Reshaping a nanobody against a Hexamita inflata EF-hand protein

The target is an EF-hand domain-containing protein from Hexamita inflata, possibly a single domain of the full protein. Its binding site combines a polar loop with two helical stretches.

Target sequence: MGASNSANLDINALERAFKLFDENGNKTICSTEFANTMKELNGYVNPQLTDLCFQLVDLNGSATIDKKEFISFMSKIQSIKSPDIYDLIGCAADVNGDHKINATEIYRVYQCLGRTDIPQPMTVQEFVVKLRKGRIGGKL

Starting nanobody sequence: QVQLVESGGALVQPGGSLRLSCAASGFLVEYQTMRWYRQAPGKEREWVAGMNFAGGLASYEDSVKGRFTISRDDARNTVYLQMNSLKPEDTAVYYCNVWISRNYWGQGTQVTVSS

The two are predicted to dock like this:
């Protein structure tokens, strides 16, 4: 028995999806393609969660995810067994990869969620738990 | 409420320069990825430039690389697009963009490059 109630992502399927879009060597993944890929891999995922994840991964502001950004993101999640969308968001929020979300990183995420309060820094794990429980994203 | 107000659009001659401004309210630009798009008559809106908060990483569409520079002034909560060596192909309405649970757009500012 492996399935949970949360949407778990298949890392190998993400790599195949990127490779499909990169078949001519120059393609990137836009937010719509990212969301569609998540649907194909896991069935339904809340579109606002996939959009949030996309925004956090797009580190250079290109409105696409290039190969470098995708690989960097994958390297952050490779140690997580059967990650769900909340785990992916947590890893994307942790820009420097140190397993903590500092004040700047957490404030950015809170603004993306439409919040104006200033949270305390927390670990990636604490953030993911709060997000999954709806404590910081509402019903996202 | 999140608001974006673009300004600085004008008629300029080829080879000229122009600086667009995007005044933001309801959020802090220094903590968000800010983007510029443009829409030429009869065409779809296309991405032009973006700047992430982390280290100020910037990116540009190929046709504007080396000519356009995105920047921001965190104290004024404003994002800029410096446009140099303007060409007739740059003629468009330019839009500022941010994603905060959904995409927000300004009203746009018209840039016209013609002799």
């Amino acid at each position: 028995m492996g399935a949970s109630n949360s949407a778990n992502l298949d890392i190998n399927a993400l790599e195949r999806a990127f490779k499909l879009f990169d078949e001519n060597g120059n393609k990137t993944i836009c937010s719509t393609e990212f969301a569609n890929t998540m649907k194909e891999l896991n069935g339904y995922v809340n579109p606002q969660l996939t959009d949030l994840c996309f925004q956090l991964v797009d580190l250079n502001g290109s409105a696409t995810i290039d190969k470098k950004e995708f690989i960097s993101f994958m390297s952050k999640i490779q140690s997580i067994k059967s990650p769900d969308i909340y785990d992916l968001i947590g890893c994307a929020a942790d820009v420097n990869g140190d397993h903590k979300i500092n004040a700047t990183e957490i404030y950015r995420v809170y603004q993306c969620l439409g919040r104006t309060d200033i949270p305390q820094p927390m670990t990636v794990q604490e953030f993911v738990v709060k997000l999954r429980k709806g404590r910081i994203g509402g019903k996202l | 409420q999140v608001q974006l107000v673009e300004s600085g659009g004008a008629l300029v001659q080829p080879g000229g320069s122009l600086r667009l401004s995007c005044a933001a309210s309801g959020f802090l630009v220094e903590y968000q990825t800010m983007r510029w798009y443009r829409q030429a008559p009869g065409k779809e809106r296309e991405w032009v430039a973006g700047m992430n908060f982390a280290g100020g990483l910037a990116s540009y569409e190929d046709s504007v690389k080396g000519r356009f520079t995105i920047s921001r002034d965190d104290a004024r909560n404003t994002v800029y697009l410096q446009m140099n060596s303007l060409k007739p192909e740059d003629t468009a309405v330019y839009y500022c963009n941010v994603w905060i649970s959904r995409n927000y757009w300004g009203q746009g500012t018209q840039v016209t490059v013609s002799s």

Numbering runs sequentially along each chain and follows no antibody scheme. All structures here are computer models, and the effects on binding are predicted from them, not measured.

The target loop, Asp58 to Ala63, meets the binder's CDR2, Arg35 of CDR1 and framework Trp47. The target helix spanning Thr104 to Cys112 faces much of CDR1, while CDR3 reaches between it and the helix bearing Asp51, Leu52 and Gln55. Each variant is built on the baseline, meaning the best design so far.

1. Ser59→Pro + Trp99→Lys, applied to the starting nanobody, yields a far looser predicted binder. In the baseline, Ser59 of CDR2 hydrogen-bonds to the backbone of target Asn60 and Ser62, and Trp99 of CDR3 rests against target Asp51, Leu52, Gln55 and Cys112. The variant has no reliable modelled placement. Losing either the hydroxyl or the broad ring could be responsible.

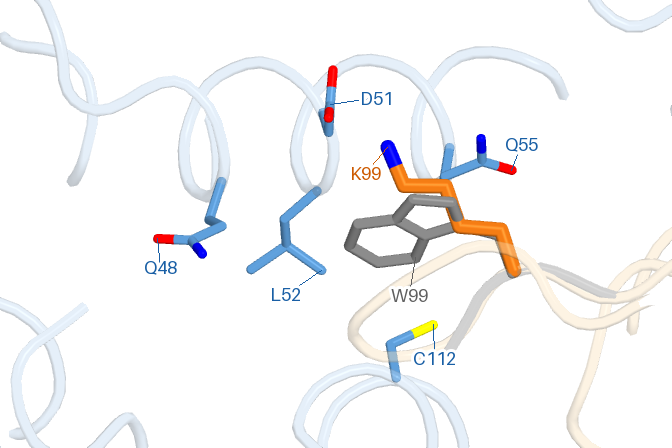
Trp99→Lys is overlaid on the earlier pose, with the old side chain gray, the new one orange, and target Asp51, Leu52, Gln55 and Cys112 blue. Each close-up shows one of several predicted models, with close polar atoms joined by dashes; a bond that most other predictions lack is treated as absent in the text.

2. Predicted binding after Asn52→Ser + Ser101→Ile is better than the baseline's. In CDR2, Ser52 keeps the hydrogen bond to the backbone of target Leu59 but gives up that to Asp58. In CDR3, Ile101 retains the backbone-to-backbone bond with target Cys112 and trades serine's additional bond there for packing against Leu113 and Gly114. Either change could supply the gain, and both carry forward.

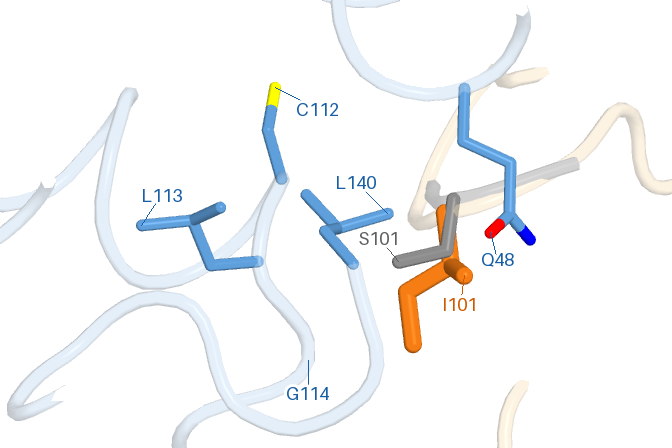
Ser101→Ile is shown beside target Cys112, Leu113 and Gly114.

3. Introducing Tyr31→Leu + Gly55→Glu + Ile101→Gly sharply lowers predicted affinity. Beforehand, Tyr31 of CDR1 lies against target Thr104 and Tyr107, Ile101 covers target Leu113 and Gly114, and Gly55 of CDR2 has no lasting contact. No trustworthy arrangement emerges afterward, so the loss cannot be traced to one change. The baseline stays.

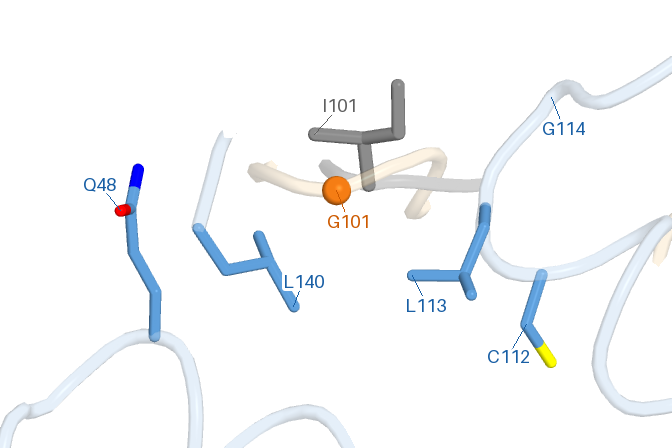
Ile101→Gly is shown with target Gln48, Cys112, Leu113 and Gly114.

4. Phe27→Leu + Phe53→Tyr + Ser59→Asp yields a much looser computed binder, with no dependable bound position. Baseline Phe27 in CDR1 only grazes target Gln111, while Phe53 in CDR2 sits against target Val95, Thr104 and Arg108. Tyrosine may bring a hydroxyl into a poorly suited spot, or aspartate may be repelled by the loop carrying target Asp58. Neither idea is tested alone.

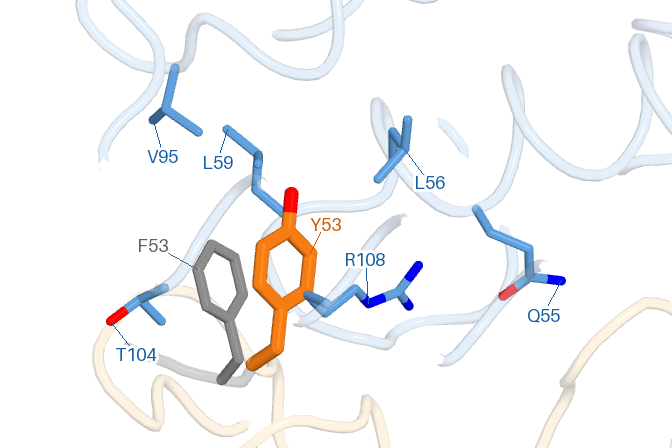
Phe53→Tyr is shown among target Leu56, Leu59, Val95, Thr104 and Arg108.

5. With Met34→Val + Ala54→Val + Gly55→Glu, binding is predicted to exceed the baseline's. Of the old residues, only Ala54 in CDR2 brushes the target, at Thr104, and none of the replacements touches it consistently. Binder Phe53 and Leu57, however, now pack against target Leu59. This suggests an indirect effect on how CDR2 settles, though its source is unresolved. All three changes join the baseline.

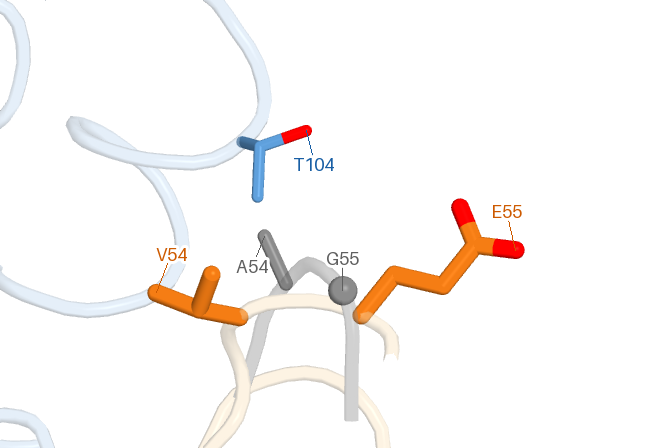
Ala54→Val + Gly55→Glu is shown with target Thr104.

6. Introducing Phe27→Leu + Tyr31→Lys + Ser52→Ile greatly reduces expected affinity, and the variant cannot be placed with confidence. Lysine replaces a ring lying on target Thr104 and Tyr107 with a positive charge near target Arg108. Isoleucine adds bulk where Ser52 fits against target Leu59 and Asn60. Repulsion and crowding are both plausible, and the change at the lightly engaged Phe27 may also contribute.

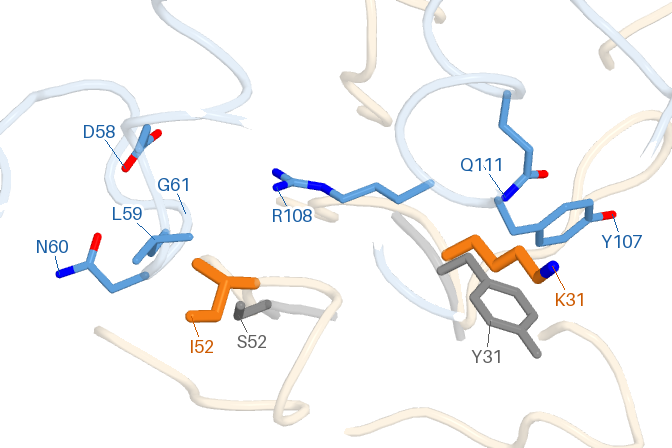
Tyr31→Lys + Ser52→Ile is overlaid on the earlier pose near target Leu59, Asn60, Tyr107 and Arg108.

7. Ser59→Thr alone yields a far looser binder in the prediction. Like serine, threonine touches target Asn60 and hydrogen-bonds to its backbone. Elsewhere, binder Leu57 loses its packing on target Leu59, while binder Ile101 picks up target Lys139. The extra methyl group may nudge CDR2 out of place, although such modest contact shifts hardly explain so large a drop.

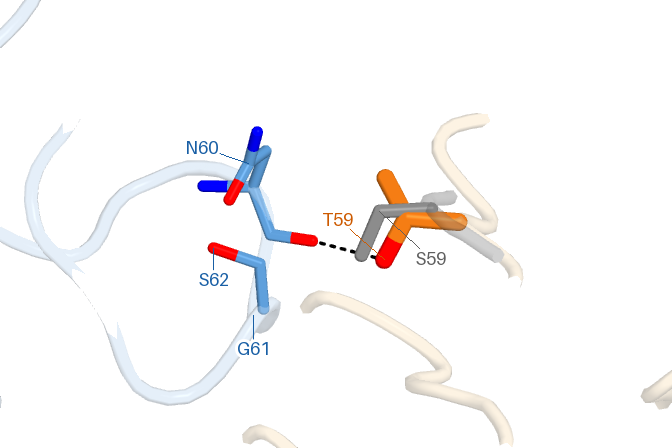
Ser59→Thr is shown beside target Asn60, Gly61 and Ser62.

8. Computed binding after Tyr31→Met is far worse than the baseline's. The ring that lay against target Thor104 and Tyr107 becomes a flexible chain, and the model finds no convincing complex. On this baseline, hydrophobic character alone seems unable to substitute for tyrosine, which stays.

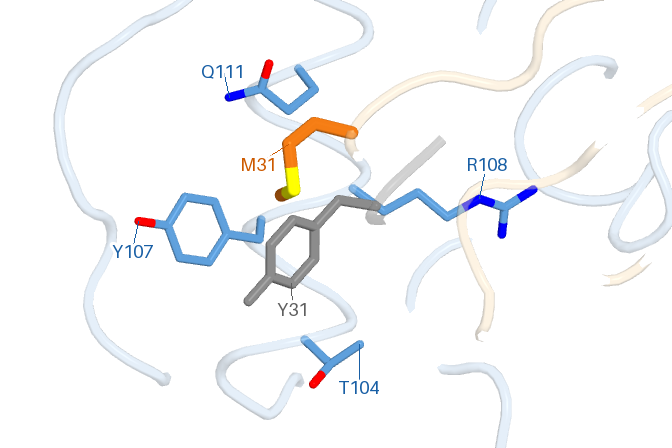
Tyr31→Met is shown with target Thr104, Tyr107, Arg108 and Gln111.

9. Introducing Ser52→Val + Ile101→Phe lowers predicted affinity steeply and leaves the binding geometry uncertain. Valine puts a branched, nonpolar group where serine bonds to the backbone of target Leu59. Phenylalanine enlarges the side chain beside target Leu113 and Gly114. Either spot may lack room, so the cause remains open.

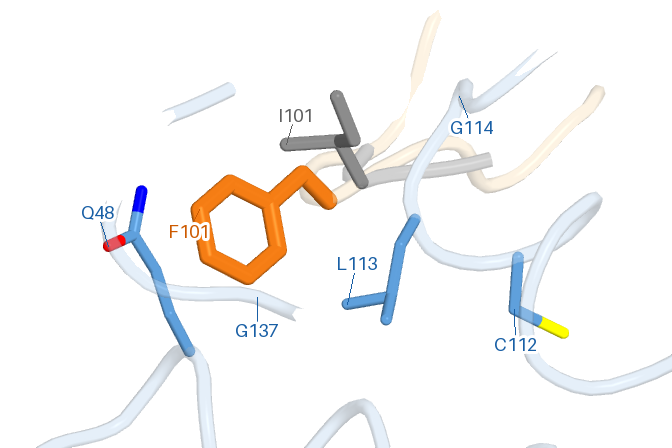
Ile101→Phe is shown near target Cys112, Leu113, Gly114 and Gly137.

10. Phe27→Tyr yields a binder expected to be much looser. Phe27 makes only a glancing contact with target Gln111, yet adding a hydroxyl leaves no credible docking arrangement. The contacts do not explain this. One possibility is that the residue helps shape CDR1.

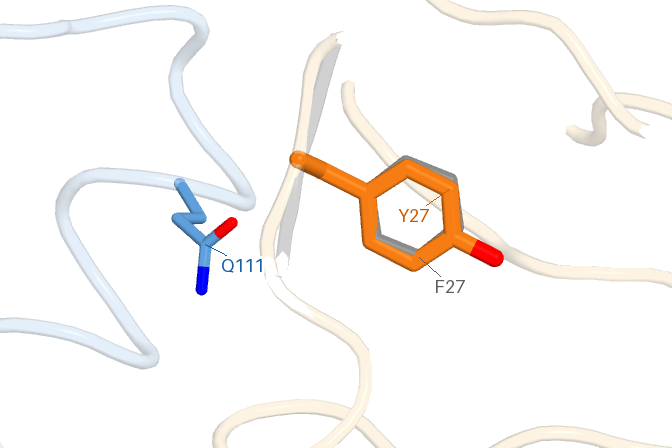
Phe27→Tyr is shown next to target Gln111.

11. After Leu28→Gln + Ser52→Phe + Ile101→Val, modelled binding falls far below the baseline's. Leu28 of CDR1 had packed against target Tyr107, its backbone bonding to Gln111. The new contacts cannot be read reliably. Glutamine makes that position polar, valine shortens the group beside target Leu113, and phenylalanine may crowd the target loop. Every enlargement of Ser52 so far accompanies a large loss, though always alongside other changes.

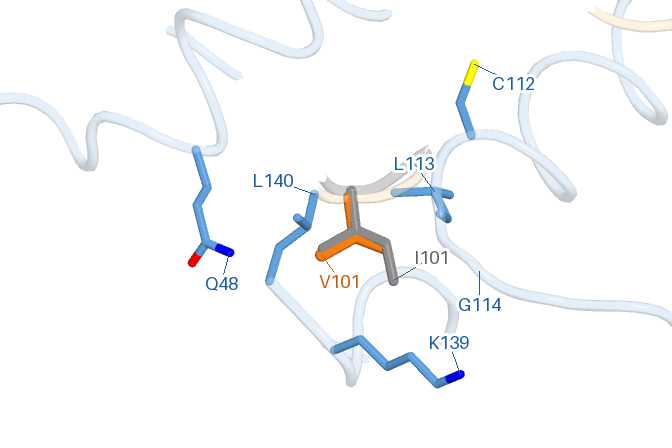
Ile101→Val is shown with target Cys112, Leu113, Gly114 and Lys139.

12. Introducing Ser59→Val cuts predicted affinity heavily. Valine touches target Asn60, Gly61 and Ser62 but lacks the hydroxyl to bond with the Asn60 backbone. Binder Ile100 gains contact with target Gln111, while binder Leu57 again leaves target Leu59. Since threonine keeps the hydrogen bond and also fares badly, branching close to the backbone is the likelier shared problem.

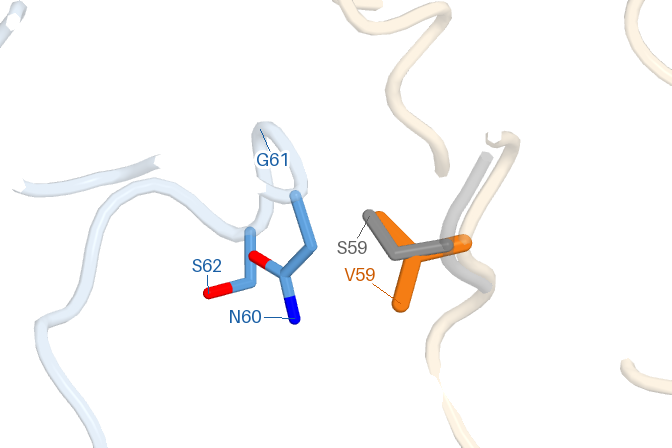
Ser59→Val is shown against target Asn60, Gly61 and Ser62.

13. Ile101→Gly, applied alone, yields a tighter predicted binder and carries forward. Glycine gives up the backbone bond to target Cys112 and the packing on Leu113 and Gly114, merely skimming Gln48 and Cys112. Other binder residues adjust: the Tyr31 backbone bonds to target Arg108, Gln32 exchanges its bond with the target's Arg108 backbone for one with Gln111, and Phe53 reaches target Leu56. Binder Leu28 releases target Tyr107 and Gln111. A more flexible CDR3 may let the whole interface reseat. The same change appears in variant 3, whose loss therefore probably reflects the accompanying changes or the earlier baseline.

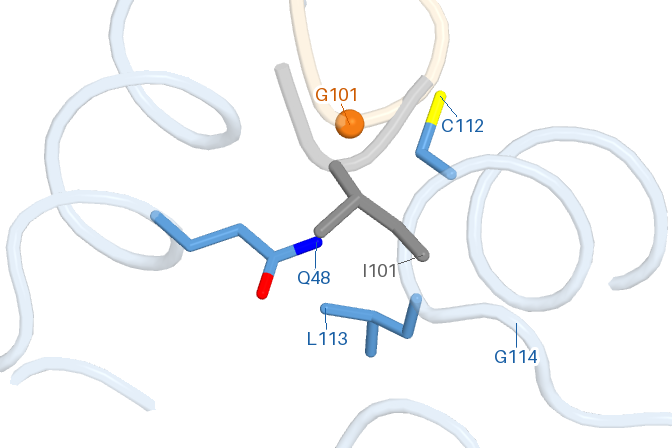
Ile101→Gly is shown beside target Gln48, Cys112, Leu113 and Gly114.

14. Predicted binding after Gly26→Met + Phe27→His + Tyr31→Leu, all in CDR1, is on par with the baseline's. Met26, like glycine, scarcely meets target Gln111, but the His27 backbone now bonds to it. Leu31 keeps contact with target Tyr107 while losing Thr104 and the bond to Arg108. Binder Gln32 regains the target's Arg108 backbone, and binder Phe53 meets target Leu59. Gains may offset losses, and tyrosine is apparently replaceable in this setting. The baseline is unchanged.

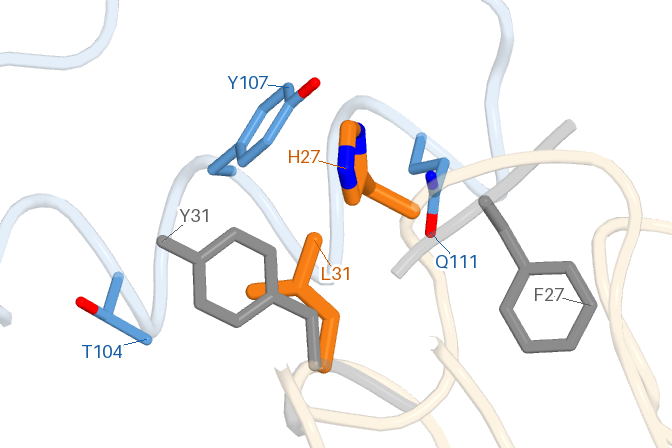
Phe27→His + Tyr31→Leu is shown with target Thr104, Tyr107 and Gln111.

15. Introducing Arg35→Asn + Trp99→His severely lowers computed affinity, leaving no well-defined complex. Baseline Arg35 forms a salt bridge with target Asp58, hydrogen-bonds to Gln55 and the Gly61 backbone, and lies along Gly61 and Ala63. Asparagine lacks its charge and reach. Histidine offers less surface than Trp99 to target Asp51, Leu52, Gln55 and Cys112. Either loss could account for the result.

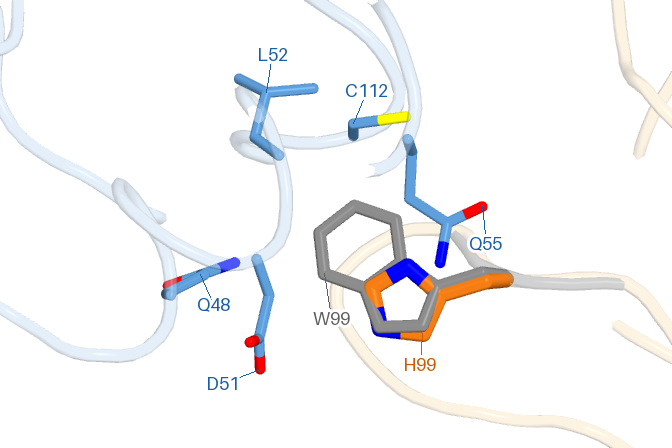
Trp99→His is overlaid on the earlier pose among target Asp51, Leu52, Gln55 and Cys112.

The best design is variant 13, predicted to bind far better than the start, with a confidently modelled interface. Its net changes are Met34→Val + Asn52→Ser + Ala54→Val + Gly55→Glu + Ser101→Gly.

Final sequence: QVQLVESGGALVQPGGSLRLSCAASGFLVEYQTVRWYRQAPGKEREWVAGMSFVEGLASYEDSVKGRFTISRDDARNTVYLQMNSLKPEDTAVYYCNVWIGRNYWGQGTQVTVSS

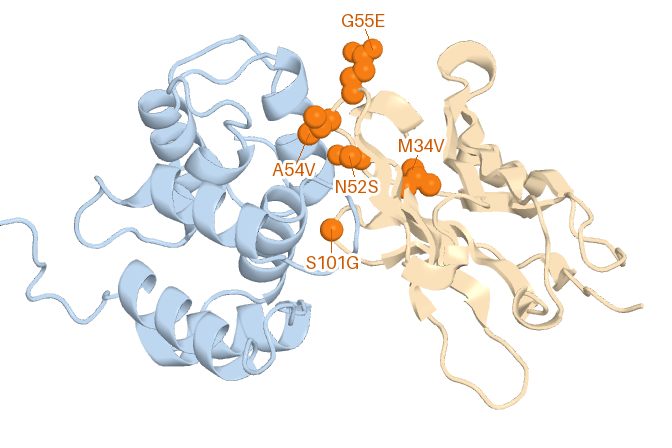
The whole final complex shows the target in pale blue and the binder in pale orange, with side chains that differ from the start as orange spheres.

At the target's polar loop, the predictions favor small, unbranched hydrogen-bonding residues, binder Ser52 and Ser59, alongside the long, positive Arg35 and aromatic Trp47. Branching at binder position 59 is disfavored on its own, while the case against bulk at 52 rests on combined changes.

Around that loop, they favor hydrophobic cover: binder Phe53 on target Leu56, Val95 and Arg108, binder Val54 on target Val95, binder Leu57 on target Leu59, and binder Trp99 and Ile100 around target Cys112. Binder Arg35, Phe53 and Trp99 look worth preserving, although none is changed in isolation.

In CDR1, the predictions favor keeping Phe27 and Tyr31 over lone swaps to tyrosine and methionine respectively, though a combined change is tolerated. At binder position 101 they prefer glycine to isoleucine despite its sparser contacts, so a change is best judged by its effect across the whole interface.